Designing a minibinder against a Marinitoga DUF5680 protein

A lone histidine, set in a helix, stands out among the residues of this binding site, which spans helices, strands and loops. The target is a DUF5680 domain-containing protein from an unclassified Marinitoga, and the sequence may be just one domain of it.

Target: MNELTNLKKFIFNAKQHTYASSKDGDEIINDDRSYEFKYQDKEFLYRDRYFGIDPFTGQEVVYYKNSPVWCMNYYGYTLENSKFRNEIFIFLKTALIQLNENYPFRGINNLRIGKFQYINKYKGDLLRFSGHEVIYYEKRIVYYLDYFGGEIKDQ

Starting minibinder, 87 residues: DDEEDELEMLKLIIEYLMEQVAEAIKESGGDSEKLKQMAKFLENLAEFVEDQAKSGKNSKGLKILAKILNILIKMLKAYAKKIDDDD

In silico complex, binder last:
């Protein structure tokens, strides 16, 4: 109970930091060409390593006392054409401001601004989950991201 | 046209963000952590917007959005600091 609650809180705080990382805070790992963000609080370490811009893929891993205990994998892309890509990502970032602390993988937000709508749906819980987020322009899908993950047992 | 649609979208996003900042300040209740978290999100958004403004055809609207984001960030940080200093 308390360990799960501590894990939830840590993931939520880490995602706040990762979504807010400055251009000075992230390092490119040249041998695999990824961007990476790390956040540590006491015995927990969060690592988000990702590739690409559109499409993009990445993996979040949480370590407790240096052992991996949780992950989330994701793959996302825009649809239609690149003319909307800036607006789609601006809207996505706007929607992610309201992360759900009870389900810290992407949240369950539904946000409509003008002709754009963000919807996030998932199955399962923190320890084993899968879901997706979608952005609609009017009634067409213009952005899609799959995610899935859960607990890891290193032994 | 496409440029007018893009400017309208950015305007609506600005209005939404201004509402979210105002609500966060109103509901902070002596806890600066939510304000600091929102400021960090807006910083990430502003960085993305500034980078797109340098390379994009429609950079004027993006530059305006970036300026407003930086004002909102300053407001959030100032209020969070006032809360922390009062504690």
């Amino acid at each position: 109970m308390n360990e799960l609650t501590n894990l939830k809180k840590f993931i939520f705080n880490a995602k706040q930091h990762t979504y807010a990382s400055s251009k000075d805070g992230d390092e490119i790992i040249n041998d695999d060409r990824s961007y990476e963000f790390k956040y540590q609080d006491k015995e927990f370490l969060y690592r988000d390593r990702y590739f690409g811009i559109d499409p993009f893929t990445g993996q979040e891993v949480v370590y407790y006392k240096n052992s991996p205990v949780w992950c989330m994998n994701y793959y996302g892309y825009t649809l239609e054409n690149s003319k909307f890509r800036n607006e789609i990502f601006i809207f996505l970032k706007t929607a992610l401001i309201q992360l759900n602390e009870n389900y810290p993988f992407r949240g369950i937000n539904n946000l409509r601004i003008g002709k754009f709508q963000y919807i996030n749906k998932y199955k399962g819980d923190l320890l084993r989950f899968s879901g997706h987020e979608v952005i609609y322009y009017e009634k067409r899908i213009v952005y899609y991201l799959d995610y899935f993950g859960g607990e890891i047992k290193d032994q | 046209d496409d440029e007018e649609d893009e400017l309208e979208m950015l305007k609506l996003i600005i209005e939404y963000l201004m509402e979210q900042v105002a609500e966060a300040i109103k509901e902070s209740g002596g806890d600066s952590e939510k304000l600091k978290q929102m400021a960090k999100f807006l910083e990430n958004l502003a960085e993305f917007v500034e980078d797109q403004a340098k390379s994009g055809k429609n950079s004027k609207g993006l530059k305006i959005l970036a300026k407003i984001l930086n004002i909102l960030i300053k407001m959030l940080k100032a209020y969070a600091k006032k809360i922390d200093d009062d504690d």

All structures and binding outcomes here come from computation, not measurement. Each mutant carries edits to the binder and is compared with the reference, the best design up to that point.

1. What do Glu6 to Arg and Tyr16 to Gln, both in helix 1, do together? Prediction: the mutant ranks worse. Arg6 replaces a like-charge pairing with a salt bridge to target Glu87. However, Tyr16 lay against target Thr94, Leu111 and Ile113 and hydrogen-bonded to Gln98, whereas Gln16 reaches only Ile113, and the binder shifts. Losing the ring may outweigh the improved charge match.

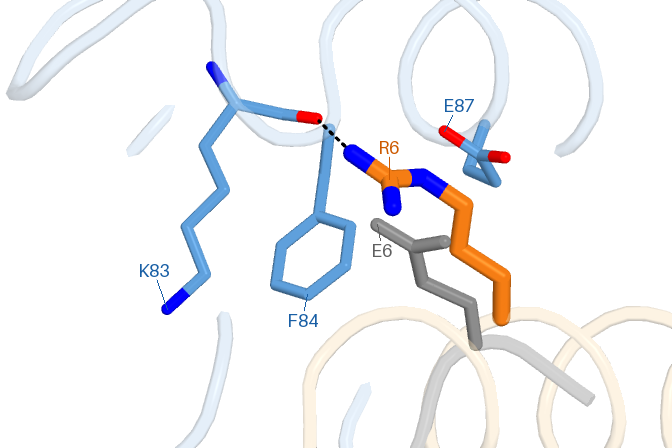
Glu6 to Arg near target Lys83, Phe84 and Glu87, with the old side chain gray, the new one orange and the target's residues blue. Each close-up shows one of several predicted models, with close polar atoms joined by dashes; the text goes by what most predictions agree on, which may be fewer bonds.

2. How does Glu33 to Ile, in helix 2, fare? Prediction: it ranks about the same, so the reference stays. Neither side chain holds a steady contact with the target. The binder shifts and its Gln20 loses a hydrogen bond to target Gln98, at no evident cost.

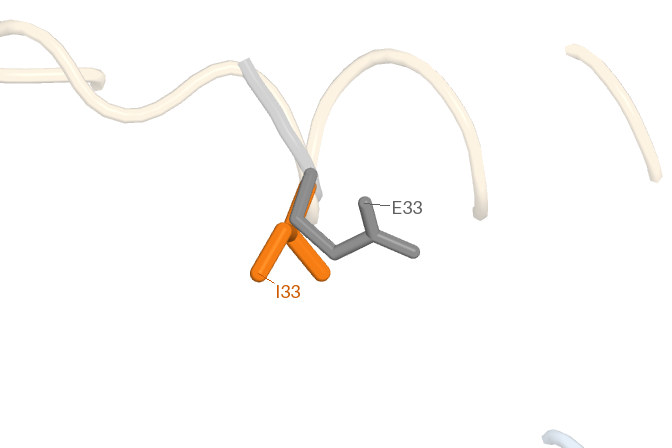
Glu33 to Ile, with the old binder laid onto the new pose and no target residue close enough to draw.

3. What follows from Tyr16 to Leu in helix 1 with Glu47 to Tyr in helix 2? Prediction: the effect is strongly negative. No reliable binding arrangement emerges, so new contacts cannot be read. Leucine lacks the ring and hydroxyl that Tyr16 offered the target, while tyrosine adds bulk where Glu47 only grazed target Ser22. Either edit could be responsible.

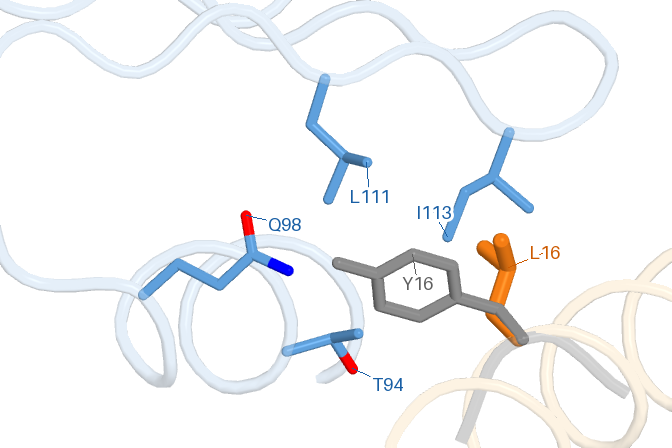
Tyr16 to Leu, laid onto the earlier design's pose, with target Thr94, Gln98, Leu111 and Ile113.

4. What about Lys40 to Asp in helix 2 with Leu62 to Phe in helix 3? Prediction: this pair ranks worse. Lys40 rested against target His17, but the shorter, acidic Asp40 merely brushes Ala20. Phe62 gains packing on target Asn86 and Ile90, which apparently does not compensate.

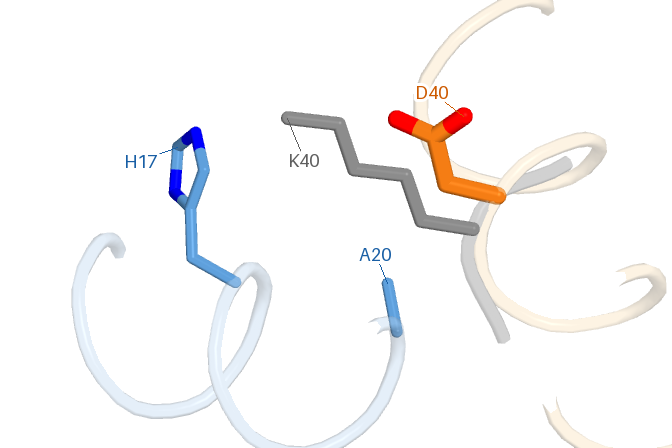
Lys40 to Asp beside target His17 and Ala20.

5. How do Asn44 to Phe and Glu47 to Lys, both in helix 2, turn out? Prediction: the mutant ranks far worse. The model cannot place it on the target with confidence. Asn44 sat against target Ala20, where a large ring may not fit, though the charge reversal at 47 could also contribute.

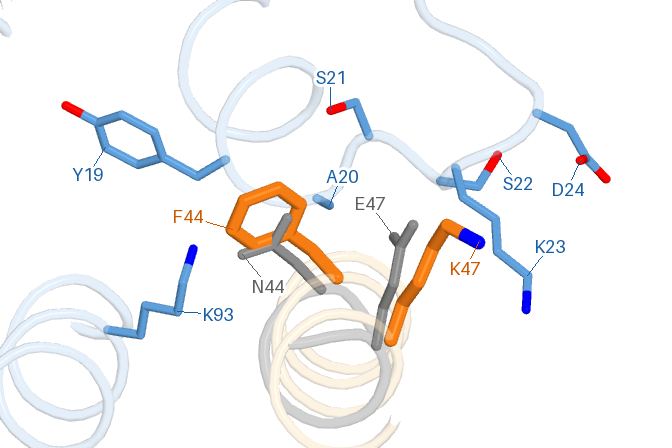
Asn44 to Phe and Glu47 to Lys, laid onto the earlier design's pose, with target Tyr19 through Asp24 and Lys93.

6. What comes of Asp5 to Glu and Glu6 to Gln, early in helix 1? Prediction: the effect is positive, and this mutant becomes the reference. Asp5 had no steady partner, while the longer Glu5 hydrogen-bonds to target Tyr137. Gln6 still lies against target Glu87, now without the like charge. Binder Met9 also gains contact with target Phe84 and Tyr137. Added reach and reduced repulsion may both help.

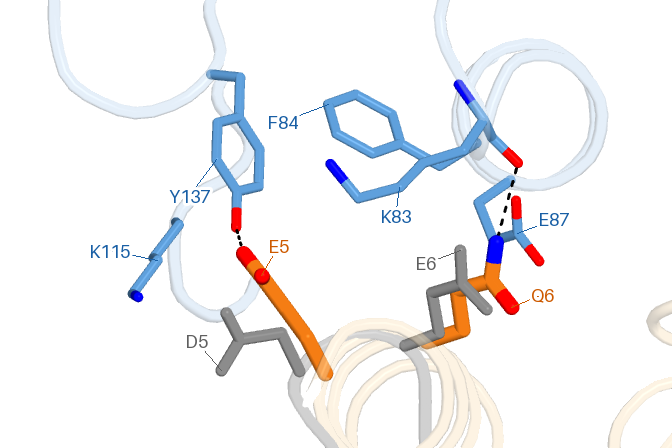
Asp5 to Glu and Glu6 to Gln among target Lys83, Phe84, Glu87, Lys115 and Tyr137.

7. Where do Met38 to Leu and Asn44 to Ser, in helix 2, leave the design? Prediction: it ranks better, and both edits carry forward. Leu38, like the methionine, only skims target Ile97. Ser44 gives up packing on target Ala20 and lightly touches Lys23. The binder shifts, losing some contacts, while its Asp2 meets target Phe84 and its Glu33 hydrogen-bonds to target His17. A smaller residue at 44 may allow this seating, but neither edit is tested alone.

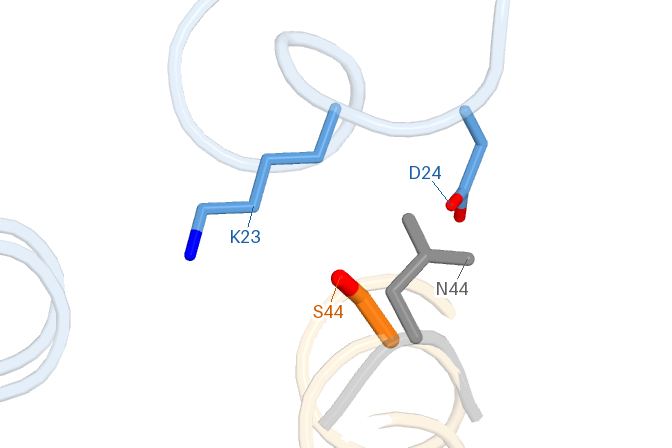
Asn44 to Ser near target Lys23 and Asp24, with the old binder laid onto the new pose.

8. What happens with Leu12 to Met in helix 1 and Phe41 to Leu in helix 2? Prediction: the mutant ranks worse. Met12 sits more firmly on target Gly114 than the leucine did. Phe41 covered target Lys93, Thr94 and Ile97, and Leu41 misses Thr94. Thinner coverage of that helix is a plausible cost.

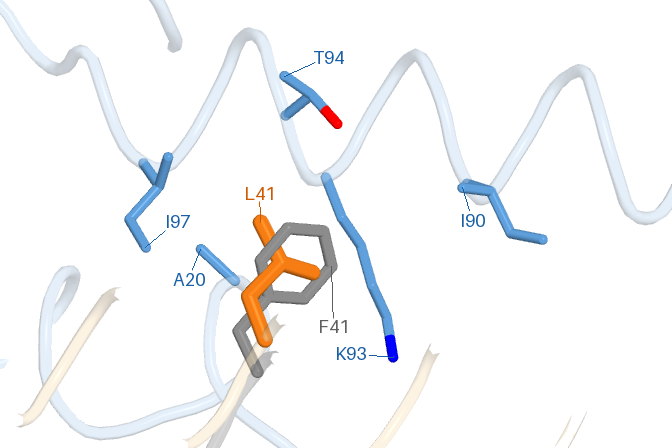
Phe41 to Leu with target Ala20, Ile90, Lys93, Thr94 and Ile97.

9. What does Gln37 to Val do in helix 2? Prediction: its effect is positive, making this the new reference. Gln37 hydrogen-bonded to target His17 and touched Ala20, whereas Val37 nestles against Gln16 and His17. Binder Phe41 now reaches target Ser21, and binder Glu43 forms a salt bridge with target Lys23. Compact nonpolar packing seems to be worth more here than the hydrogen bond.

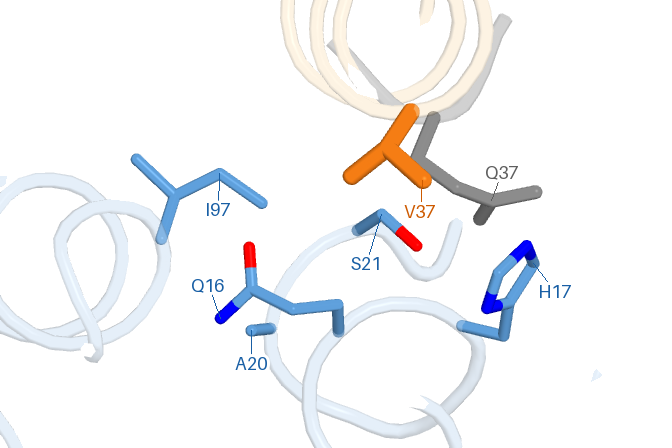
Gln37 to Val with target Gln16, His17, Ala20, Ser21 and Ile97.

10. How does Phe41 to Leu fare by itself? Prediction: it ranks worse. Leucine keeps target Lys93 and Ile97 but loses Ser21 and Thr94, and the salt bridge from binder Lys40 to target Asp26 disappears. Helix 1 gains some packing, yet the broad ring appears better at spanning the two target helices.

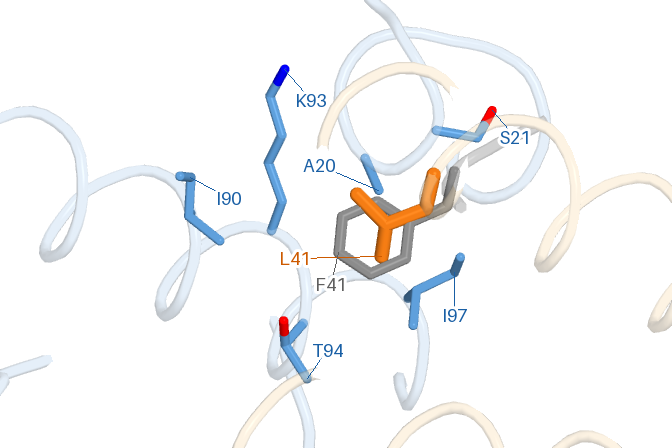
Phe41 to Leu with target Ala20, Ser21, Ile90, Lys93, Thr94 and Ile97.

11. What results from Ile14 to Val in helix 1 with Phe48 to His in helix 2? Prediction: the effect is negative. Position 14 has no lasting target contact with either residue. His48 meets target Asn86 and Ile90 just as Phe48 did, but its polar ring may suit the isoleucine less. Binder Met9 and Ile13 also lose some packing.

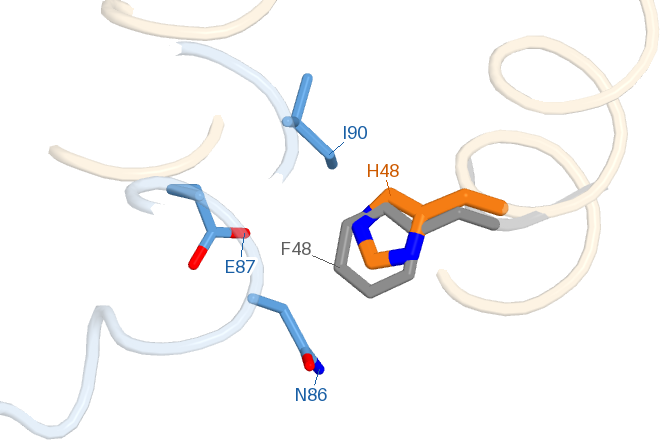
Phe48 to His beside target Asn86, Glu87 and Ile90.

12. And if Phe48 to His is paired with Glu33 to Ile? Prediction: this mutant ranks worse. His48 again keeps the same neighbours. Glu33, which had no partner when first edited, now hydrogen-bonds to target His17, and isoleucine cannot do that. Both edits may cost something.

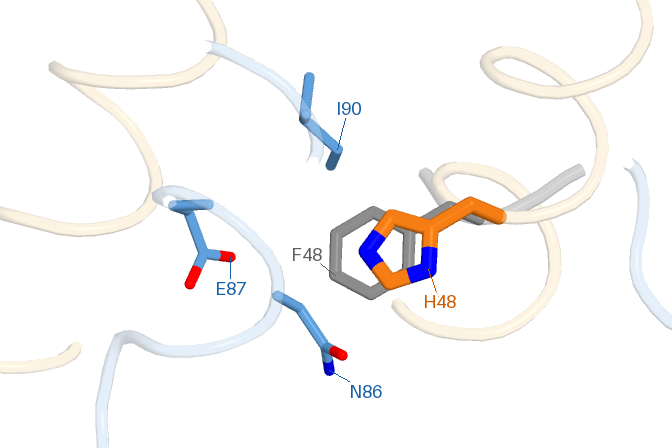
Phe48 to His in this double mutant, with target Asn86, Glu87 and Ile90.

13. What do Asp2 to Met, at the start of helix 1, and Phe48 to Ile bring? Prediction: a strongly negative effect. Met2 stays on target Phe84 but forfeits the aspartate's salt bridge to Lys83. Ile48 retains target Ile90 and no longer reaches Asn86. Weakening two separate anchors could explain the size of the drop.

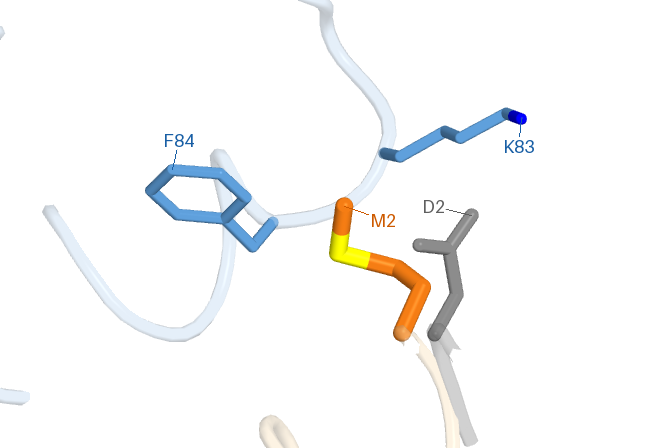
Asp2 to Met near target Lys83 and Phe84.

14. How do Tyr16 to Ala and Phe48 to Trp work out? Prediction: the design ranks far worse. Ala16 keeps only target Ile113, leaving Thr94 and Leu111. The bulkier Trp48 finds no partners beyond target Asn86 and Ile90, and binder Glu5 loses a salt bridge to target Lys115. The missing tyrosine is a likely cause, though tryptophan may share the blame.

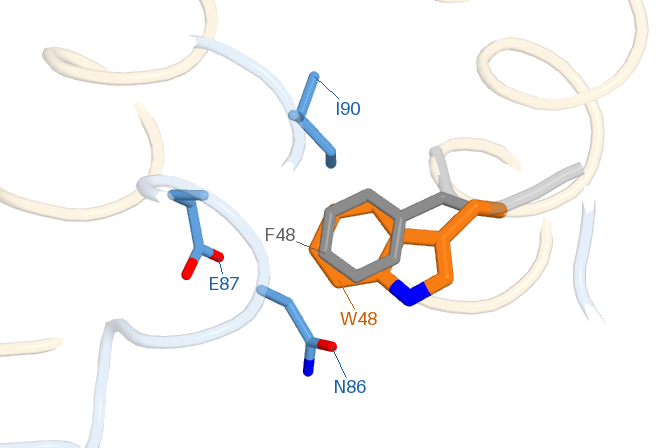
Phe48 to Trp with target Asn86, Glu87 and Ile90.

15. What is the effect of Ser55 to Thr and Asn58 to Glu, in a binder loop? Prediction: essentially neutral, and the reference is unchanged. Neither position engages the target steadily before or after, which probably explains the tolerance.

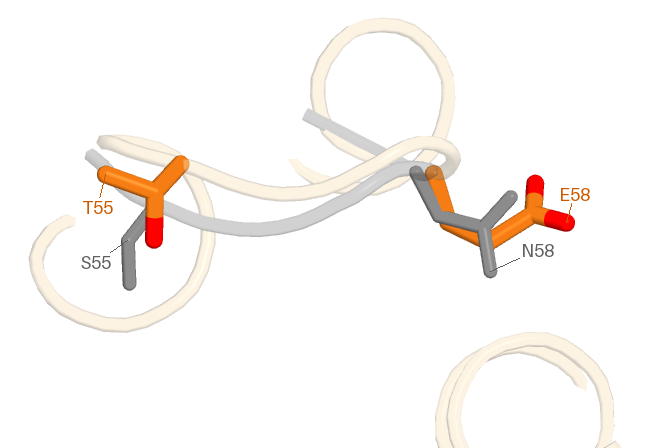
Ser55 to Thr and Asn58 to Glu, with no target residue close enough to draw.

16. What does Phe48 to His do alone? Prediction: it ranks far worse. Histidine still touches target Asn86 and Ile90, while binder Asp2 slips off target Phe84. This isolates a cost at position 48, plausibly from putting a polar ring against a nonpolar side chain. The contacts do not explain why the drop exceeds those of the paired histidine mutants.

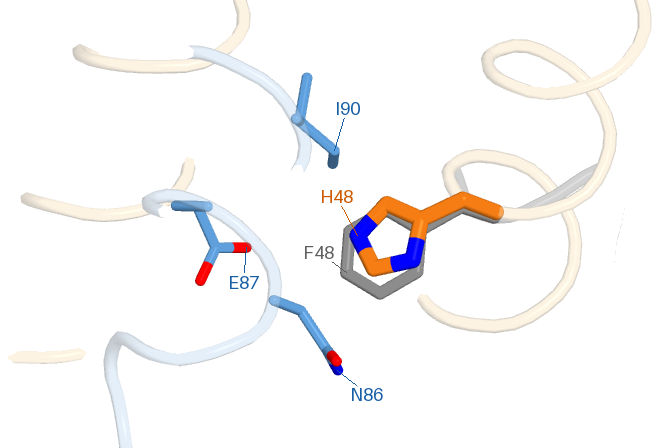
Phe48 to His as a single edit, with target Asn86, Glu87 and Ile90.

The best design overall is mutant 9, which carries Asp5 to Glu, Glu6 to Gln, Gln37 to Val, Met38 to Leu and Asn44 to Ser. It ranks far better than the start, and its predicted interface is confident.

Final design: DDEEEQLEMLKLIIEYLMEQVAEAIKESGGDSEKLKVLAKFLESLAEFVEDQAKSGKNSKGLKILAKILNILIKMLKAYAKKIDDDD

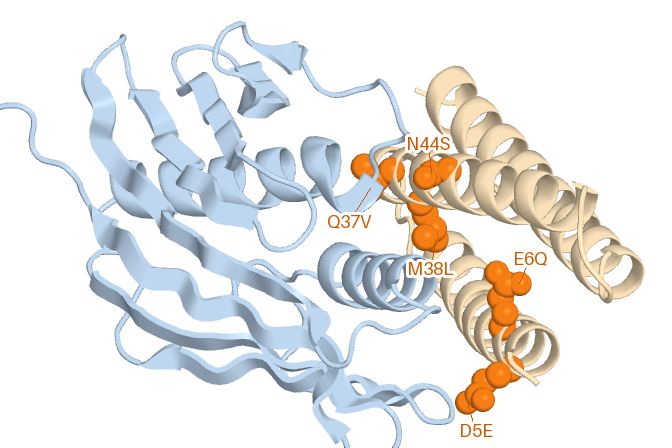
The whole final complex, with the target pale blue, the binder pale orange and side chains that differ from the start as orange spheres.

What does this target want from a binder? The predictions favor a nonpolar, aromatic centre. Phe41 covers target Ser21, Lys93, Thr94 and Ile97, and Phe48 lies on target Asn86 and Ile90, with single edits supporting both. Tyr16 over target Thr94, Leu111 and Ile113 also looks important, though it is only ever changed alongside another residue. Binder Met9, Ile13 and Leu45 complete this surface but go untested.

Around that centre, the predictions favor compact valine at 37 against target His17 and, less certainly, small serine at 44 and neutral glutamine at 6 beside target Glu87. Complementary charges line the rim: binder Asp2, Glu5, Lys40 and Glu43 pair with target Lys83, Lys115, Asp26 and Lys23, respectively. The predictions argue against leucine at 41 and histidine at 48. On the weaker evidence of paired edits, they also discourage shrinking Tyr16, other replacements for Phe48, bulk at 44, and losing the charges of Asp2 or Lys40.